A tryptophan, surrounded by alanines, a tyrosine, a phenylalanine and several arginines, marks the mostly helical site where a 79-residue minibinder is modelled against the bacterial ribonuclease VapC. All structures and outcomes here come from computational prediction rather than measurement, so real binding may differ.

The target sequence is: MTVFADSNVLVYAASGRPADAAKAVRARQIVREEKVVISFQVLQEFYANAVHPRKLALTRAQAAAYCRAWLAFPVAPLGAGTFVRTLETAMRYRISHWDAAILAAALESGCRIVYSEDLNHGQDYGGVRVENPFRSS

The starting binder sequence is: GGKKISEEEFAALVDRLFELVRRARGVSEEELRRAEEEIREKLRELLEEYDDEDFDQFFFIFEIAFKQVLRRAEDEEER

Predicted complex (target, then binder):
């Protein structure tokens, strides 16, 4: 099954923080076992969180190495059509532009599921269902 | 091991890792699985002087990067 992964999945997969241990195990399972798709936005958000002193606090070299690994996954292309869909999605569901961009990228990639902790679990956004894989822990 | 890796050493090892992954392209899925185990053993030897967190981090990065080489090899065999 192909899933679109939001940046928080990648952040947990790269986390060595004890408080994240259970979510890190689940996130690493997802990236190991599922056919994962991401977007350029997901990579940029991952990098920002990876180097942030209050998040993962990784060095630039460490964060870049993870990004190089994540680039092994298909990266959803961005085009004018994706941007129009982002605008429509944000207006229709009254969500932020950046959340709508994640959903638009997932739709353009043909994914039916987005794994995310930050979007509304169980909601369908025009053919893409959001699932929070961390709820049971 | 317990030695802390410098940022320069880390970057150099990452470059070597991705070079190994790149050279693995174009071989059969079965050959890639054997190559994966050999590379894993070599990384264990290269990283044995560094602490376990640096070791585990490199292995996870390698595992993810190599997974896509395996997936690509599967697709090419279907032709």
């Amino acid at each position: 099954m192909t899933v679109f992964a939001d940046s928080n999945v990648l952040v947990y997969a790269a986390s060595g923080r004890p408080a994240d241990a259970a979510k890190a195990v689940r996130a690493r399972q997802i990236v190991r076992e599922e056919k994962v798709v991401i977007s350029f936005q997901v990579l940029q958000e991952f990098y920002a969180n990876a180097v942030h002193p209050r998040k993962l606090a990784l060095t630039r070299a460490q964060a870049a190495a993870y990004c190089r690994a994540w680039l092994a996954f298909p990266v959803a292309p961005l085009g004018a059509g994706t941007f129009v869909r982002t605008l429509e999605t944000a207006m229709r569901y009254r969500i932020s532009h950046w959340d709508a961009a994640i959903l638009a990228a997932a739709l353009e990639s043909g994914c039916r599921i987005v794994y995310s902790e930050d979007l509304n679990h169980g909601q369908d956004y025009g053919g893409v269902r959001v699932e929070n894989p961390f709820r049971s822990s | 091991g317990g030695k802390k890796i410098s940022e320069e050493e880390f970057a150099a090892l990452v470059d070597r890792l991705f070079e190994l992954v790149r050279r693995a392209r174009g071989v059969s899925e079965e050959e890639l699985r054997r190559a994966e185990e050999e590379i894993r053993e070599k990384l264990r030897e290269l990283l044995e002087e560094y602490d376990d967190e640096d070791f585990d981090q490199f292995f996870f990065i390698f595992e993810i990067a190599f997974k896509q080489v395996l997936r690509r090899a599967e697709d090419e065999e279907e032709r």

The binder's third helix lays F60, I61 and I64 across the surface around target W70 and Y66, while its first helix brings F10, V14 and F18 against the target helix running from A61 to A69. Each trial is compared with the baseline, the best design up to that point.

In trial 1, the binder mutation Q57->M improves predicted binding. The glutamine, in the third helix, rests against target Q62 and Y66 and forms a hydrogen bond with Q62. Methionine keeps both neighbours without that bond, and binder E63 stops packing against target R32. A flexible nonpolar side chain may suit the tyrosine ring well enough to outweigh these losses. M57 enters the baseline.

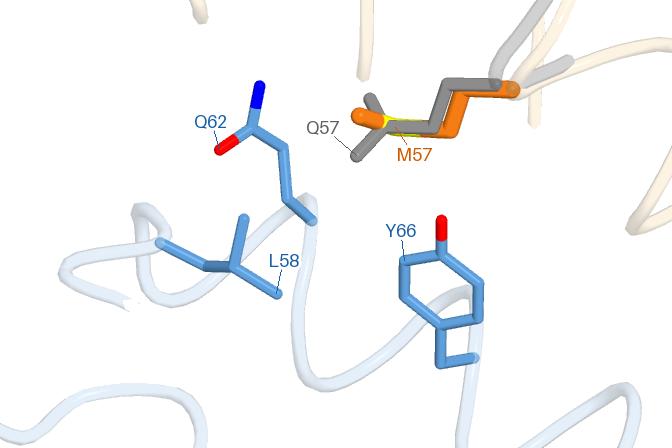
Q57->M is shown with the old side chain in gray, the new one in orange, and target L58, Q62 and Y66 in blue. Throughout, dashed lines are the polar contacts of just the one model drawn; the description keeps to bonds found in a majority of the models.

Trial 2, R79->Q, leaves predicted binding essentially unchanged. Neither side chain at the binder's last position makes a lasting contact with the target, which probably explains why the charge is dispensable. Binder E63 regains its packing against target R32, but the mutation is not kept.

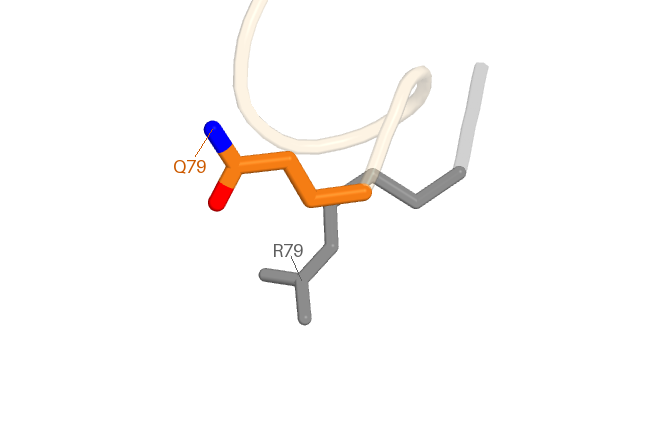
R79->Q is shown with no target residue near enough to draw.

With E19->A and D51->S in trial 3, predicted binding is again about the same. These acidic residues, in the binder's first helix and a loop, do not engage the target, and neither do their smaller replacements. The baseline stands.

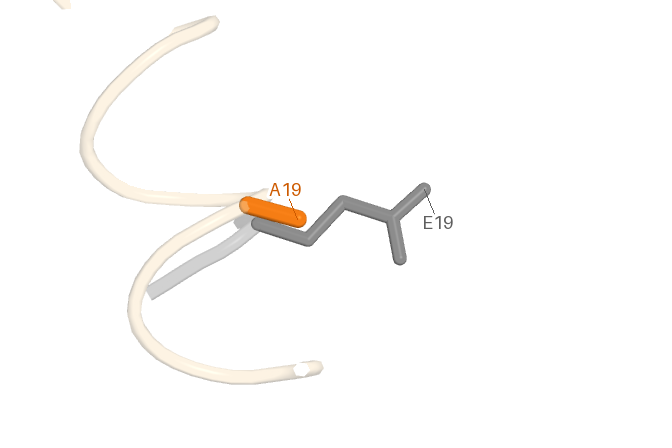
E19->A is shown without target residues, as none lies nearby.

Trial 4 pairs F18->I with I61->L, and predicted binding is greatly reduced. In the baseline, binder F18 lies against target R68 and A69, and binder I61 against target A65 and Y66. The mutant cannot be placed reliably on the target, so its contacts are unknown. Both replacements are hydrophobic, which suggests a problem of size or shape, although this trial cannot say at which position.

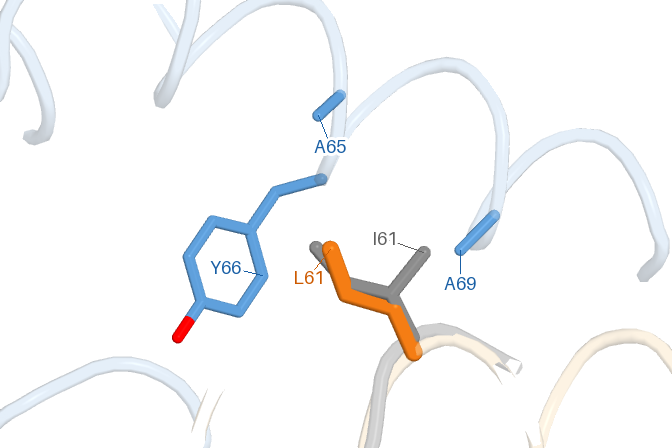
I61->L is shown beside target A65, Y66 and A69.

In trial 5, I61->W alone sharply reduces predicted binding, and no dependable complex emerges. The isoleucine sits directly against the target helix at A65 and Y66, where there is probably too little room for an indole ring.

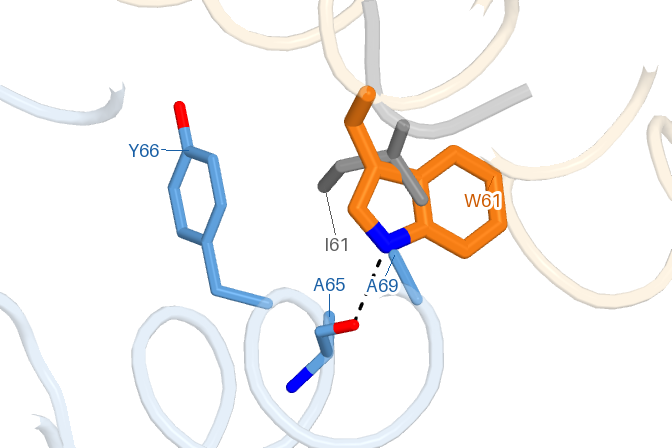
I61->W is shown beside target A65, Y66 and A69.

The combination of E7->Q, I61->S and R71->Y in trial 6 also greatly reduces predicted binding. Beforehand, binder E7 touches target T59 and A61, and binder R71 touches target K35; afterwards, the binder's placement is uncertain. A small polar serine would remove much of the nonpolar cover over target A65 and Y66. That is a plausible cause, but the other two mutations may contribute.

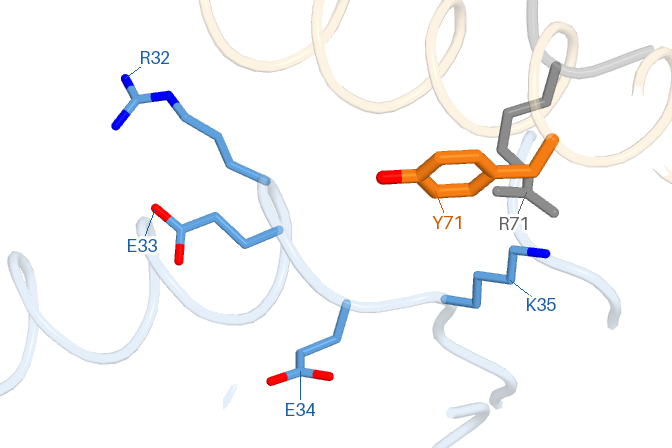
R71->Y is shown with target R32, E33, E34 and K35.

Trial 7 introduces E37->K, E48->A and I61->L, with predicted binding effectively unchanged. Binder positions 37 and 48, in the second helix, stay out of the interface. Leucine at 61 preserves the contacts with target A65 and Y66 and adds A69, while binder F60 loses touch with target A13. Leucine thus appears tolerated, making F18->I the likelier source of the loss in trial 4. None of the three mutations is retained from this trial.

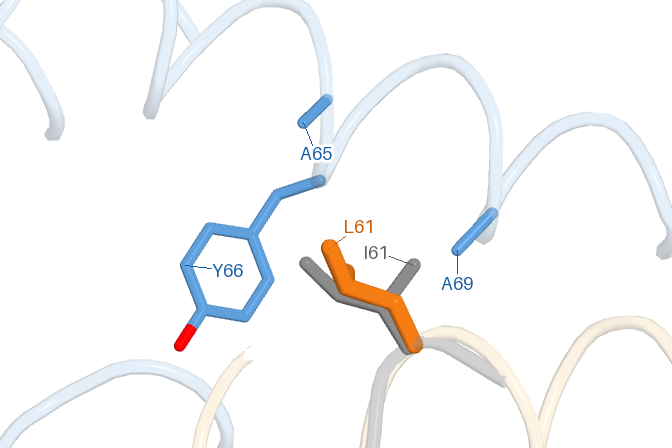
I61->L is shown facing target A65, Y66 and A69.

After E7->N, F10->E and R71->A in trial 8, predicted binding is much reduced, and the binder has no well-defined position on the target. Binder F10 ordinarily covers target A61, Q62 and A65, and a carboxylate is probably a poor partner for the two alanine methyl groups. Its effect cannot be separated from shortening binder E7 and R71, which meet the target at opposite ends of the site.

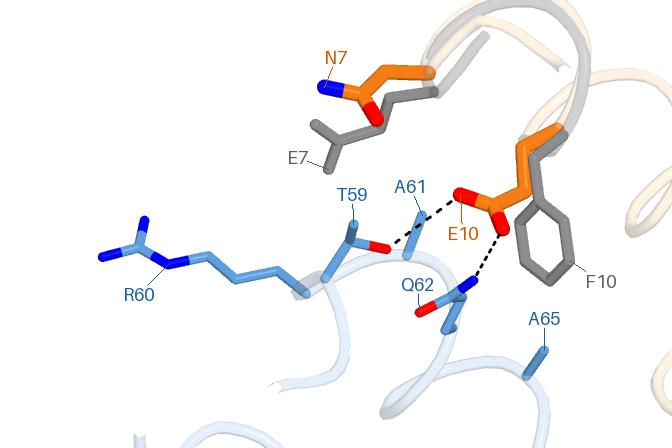
F10->E and E7->N are shown with target T59, R60, A61, Q62 and A65.

Trial 9 applies E7->K, E63->Q and I64->V, which together strongly reduce predicted binding. No trustworthy bound structure results, so only the old contacts offer clues. Lysine reverses the charge next to target T59 and A61, and glutamine cannot form the salt bridge that binder E63 makes with target R32. Valine trims a side chain that touches target V31, R32, A69, W70 and F73. Any of these changes could matter.

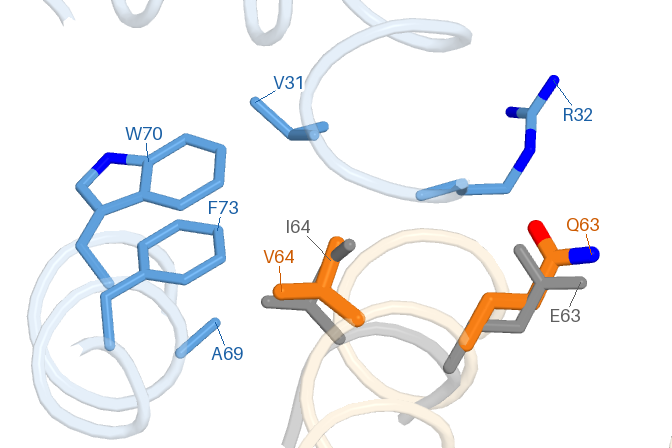
I64->V and E63->Q are shown with target V31, R32, A69, W70 and F73.

L70->I, in trial 10, leaves predicted binding practically unchanged. Although this binder position belongs to the third helix, neither isomer holds a contact with the target, so the altered branching seems to matter little. The baseline keeps its leucine.

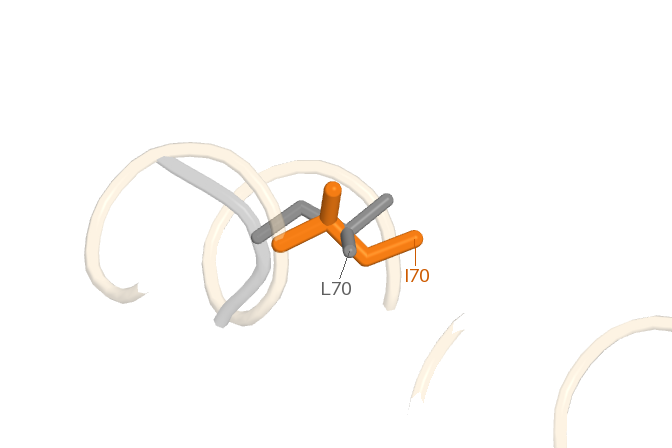
L70->I is shown with no target residue in drawing range.

Trial 11 combines E8->A, F59->M and I61->L, and predicted binding is improved. Binder positions 8 and 59 make no persistent target contact before or after, and L61 meets target A65 and Y66 as isoleucine does. Elsewhere, binder E63 resumes packing against target R32, and binder E7 loses contact with target A61. These small shifts do not clearly explain the gain, and no single mutation can be credited. All three pass into the baseline.

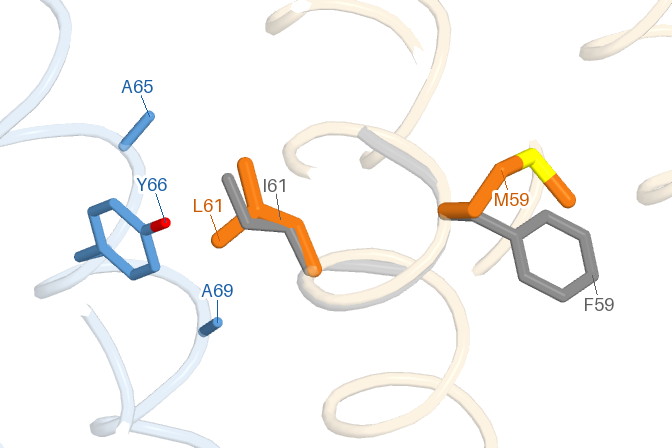
I61->L and F59->M are shown with target A65, Y66 and A69.

In trial 12, I64->Y reduces predicted binding severely. The isoleucine nestles among target V31, R32, A69, W70 and F73, whereas the tyrosine variant has no reliable docked arrangement. This largely nonpolar hollow probably cannot accommodate a long, rigid ring tipped with a hydroxyl group.

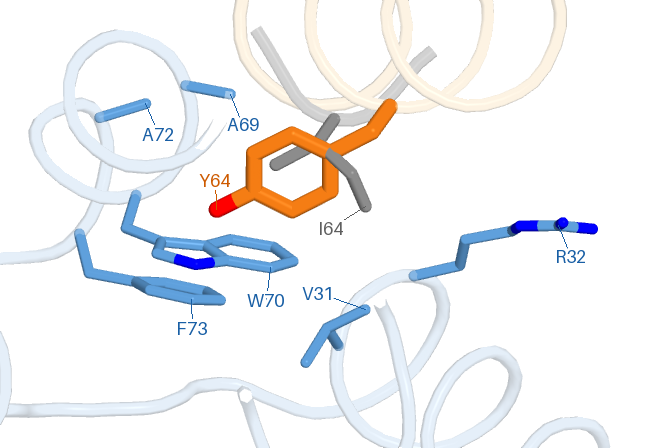
I64->Y is shown among target V31, R32, A69, W70, A72 and F73.

Trial 13, L61->T, brings another large reduction in predicted binding. Leucine touches target A65 and Y66, while threonine touches Y66 and A69. Binder E7 returns to target A61 and binder D56 gains a salt bridge with target R28, but these do not compensate. The shorter, more polar side chain likely fills the space poorly and buries a hydroxyl, in keeping with the serine variant of trial 6.

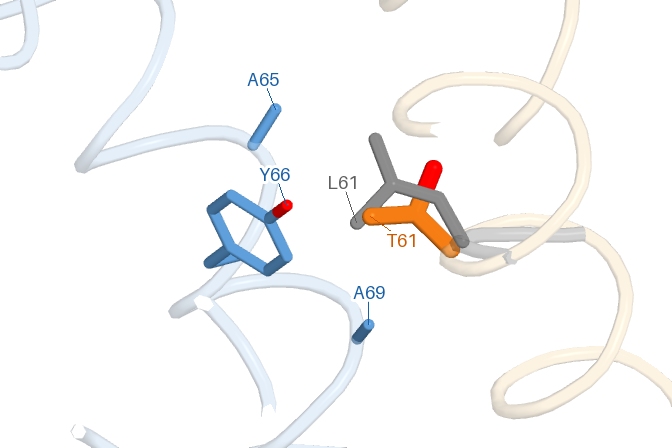
L61->T is shown beside target A65, Y66 and A69.

With V21->I and A65->V in trial 14, predicted binding is improved. Binder A65, in the third helix, only grazes target A72, whereas valine sits against both A69 and A72 of the target; binder I64 meanwhile gives up its contact with target A69. The added methyl groups plausibly fill space above the two alanines. Binder position 21 stays off the target but might alter packing within the binder, so the gain belongs to the pair. Both are carried forward.

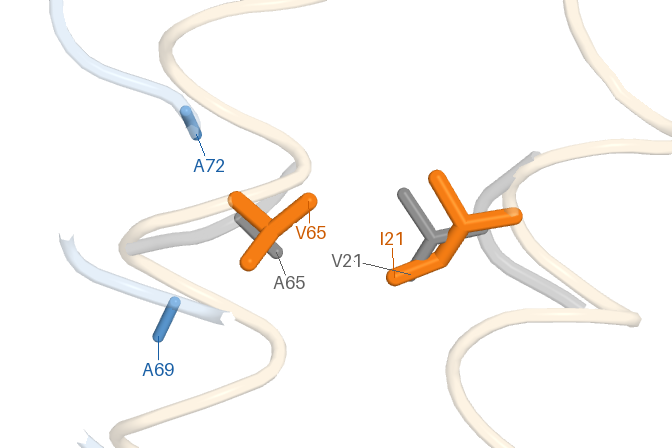
Binder A65->V and V21->I are shown with target A69 and A72.

Trial 15 makes the mutation F55->Q, and predicted binding is more or less unchanged. The chemical difference is large, but neither residue at this third-helix position engages the target, which may be why it is tolerated. The baseline retains F55.

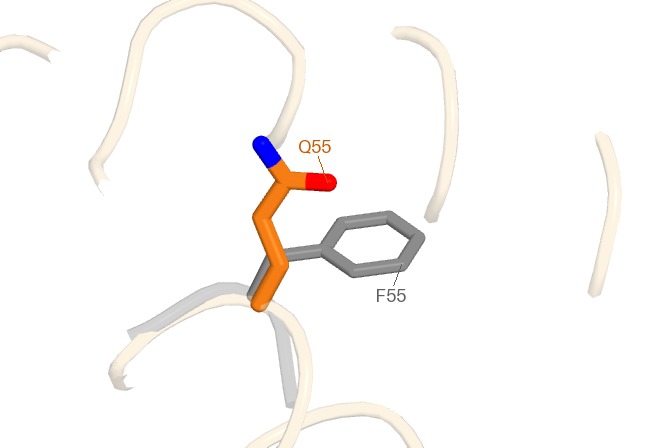
F55->Q is shown with no target residue close enough to appear.

In trial 16, L61->A, K67->Y and Q68->E greatly reduce predicted binding and leave the complex poorly defined. In the baseline, binder L61 covers target A65, Y66 and A69, binder K67 hydrogen-bonds to the backbone of target R32, and binder Q68 lies against target A72 and F73. The mutations respectively remove nonpolar bulk, replace a flexible donor with a ring, and put a charge beside a hydrophobic surface. Each is a possible cause.

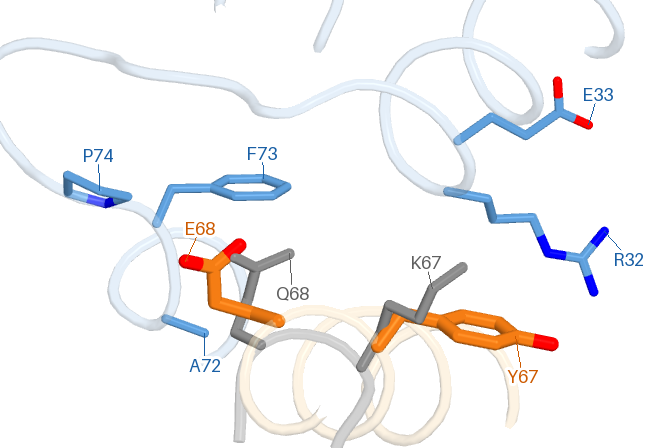
Q68->E and K67->Y are shown with target R32, E33, A72, F73 and P74.

Trial 17 brings together F18->I, E63->R and K67->R, and predicted binding is sharply reduced. Binder I18 still reaches target R68 but no longer A69. Binder R63 loses the glutamate's packing and salt bridge with target R32, and may be repelled by it. Binder R67 merely brushes target R32 and E33, without the lysine's backbone hydrogen bond. A regained contact between binder E7 and target A61 does not offset these losses, whose individual weights are unknown.

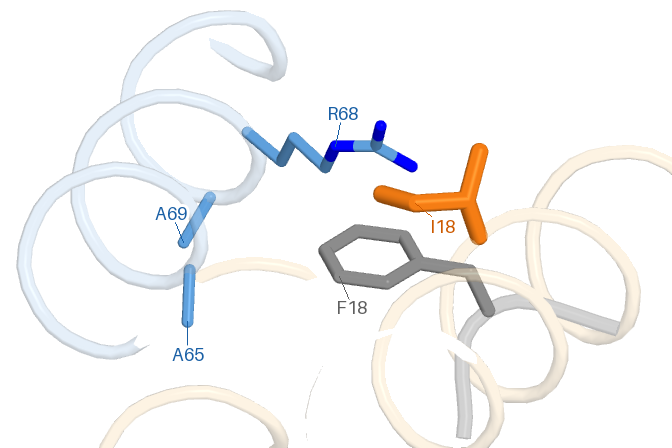
F18->I is shown with target A65, R68 and A69.

The best design overall is the one from trial 14, carrying E8->A, V21->I, Q57->M, F59->M, I61->L and A65->V. Its predicted binding is greatly improved over the start, and its interface is modelled with confidence.

The final binder sequence is: GGKKISEAEFAALVDRLFELIRRARGVSEEELRRAEEEIREKLRELLEEYDDEDFDMFMFLFEIVFKQVLRRAEDEEER

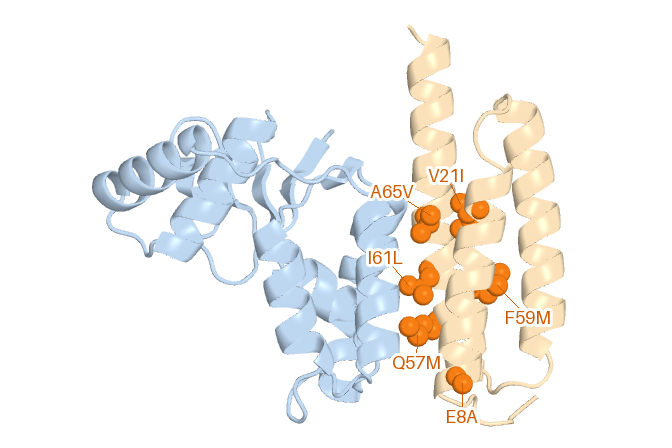
The final complex is shown with the target in pale blue, the binder in pale orange, and side chains that differ from the start as orange spheres.

Against this target, the predictions favor a closely fitted hydrophobic face on the binder's third helix. M57 lies on target Q62 and Y66, L61 on target A65, Y66 and A69, and I64 on target V31, R32, W70 and F73. V65 extends the face over target A69 and A72, and F60, never varied, spans target R28, V31, R32, Y66 and W70. The clearest preferences are for methionine over glutamine at 57, leucine or isoleucine at 61, and isoleucine over tyrosine at 64. The binder's first helix adds F10, V14 and F18, and both rings appear worth keeping, although they are only changed alongside other residues.

Around this core, the favored design pairs binder D15 and E63 with target R68 and R32, rests binder Q68 on target A72 and F73, and uses binder K67, R71 and R72 for hydrogen bonds to the target backbone at R32, E34 and A72. The predictions argue against bulky aromatics at binder positions 61 and 64, against small or polar residues at 61 and, less directly, against losing the acid at 63. Mutations confined to positions that do not touch the target leave predicted binding about the same.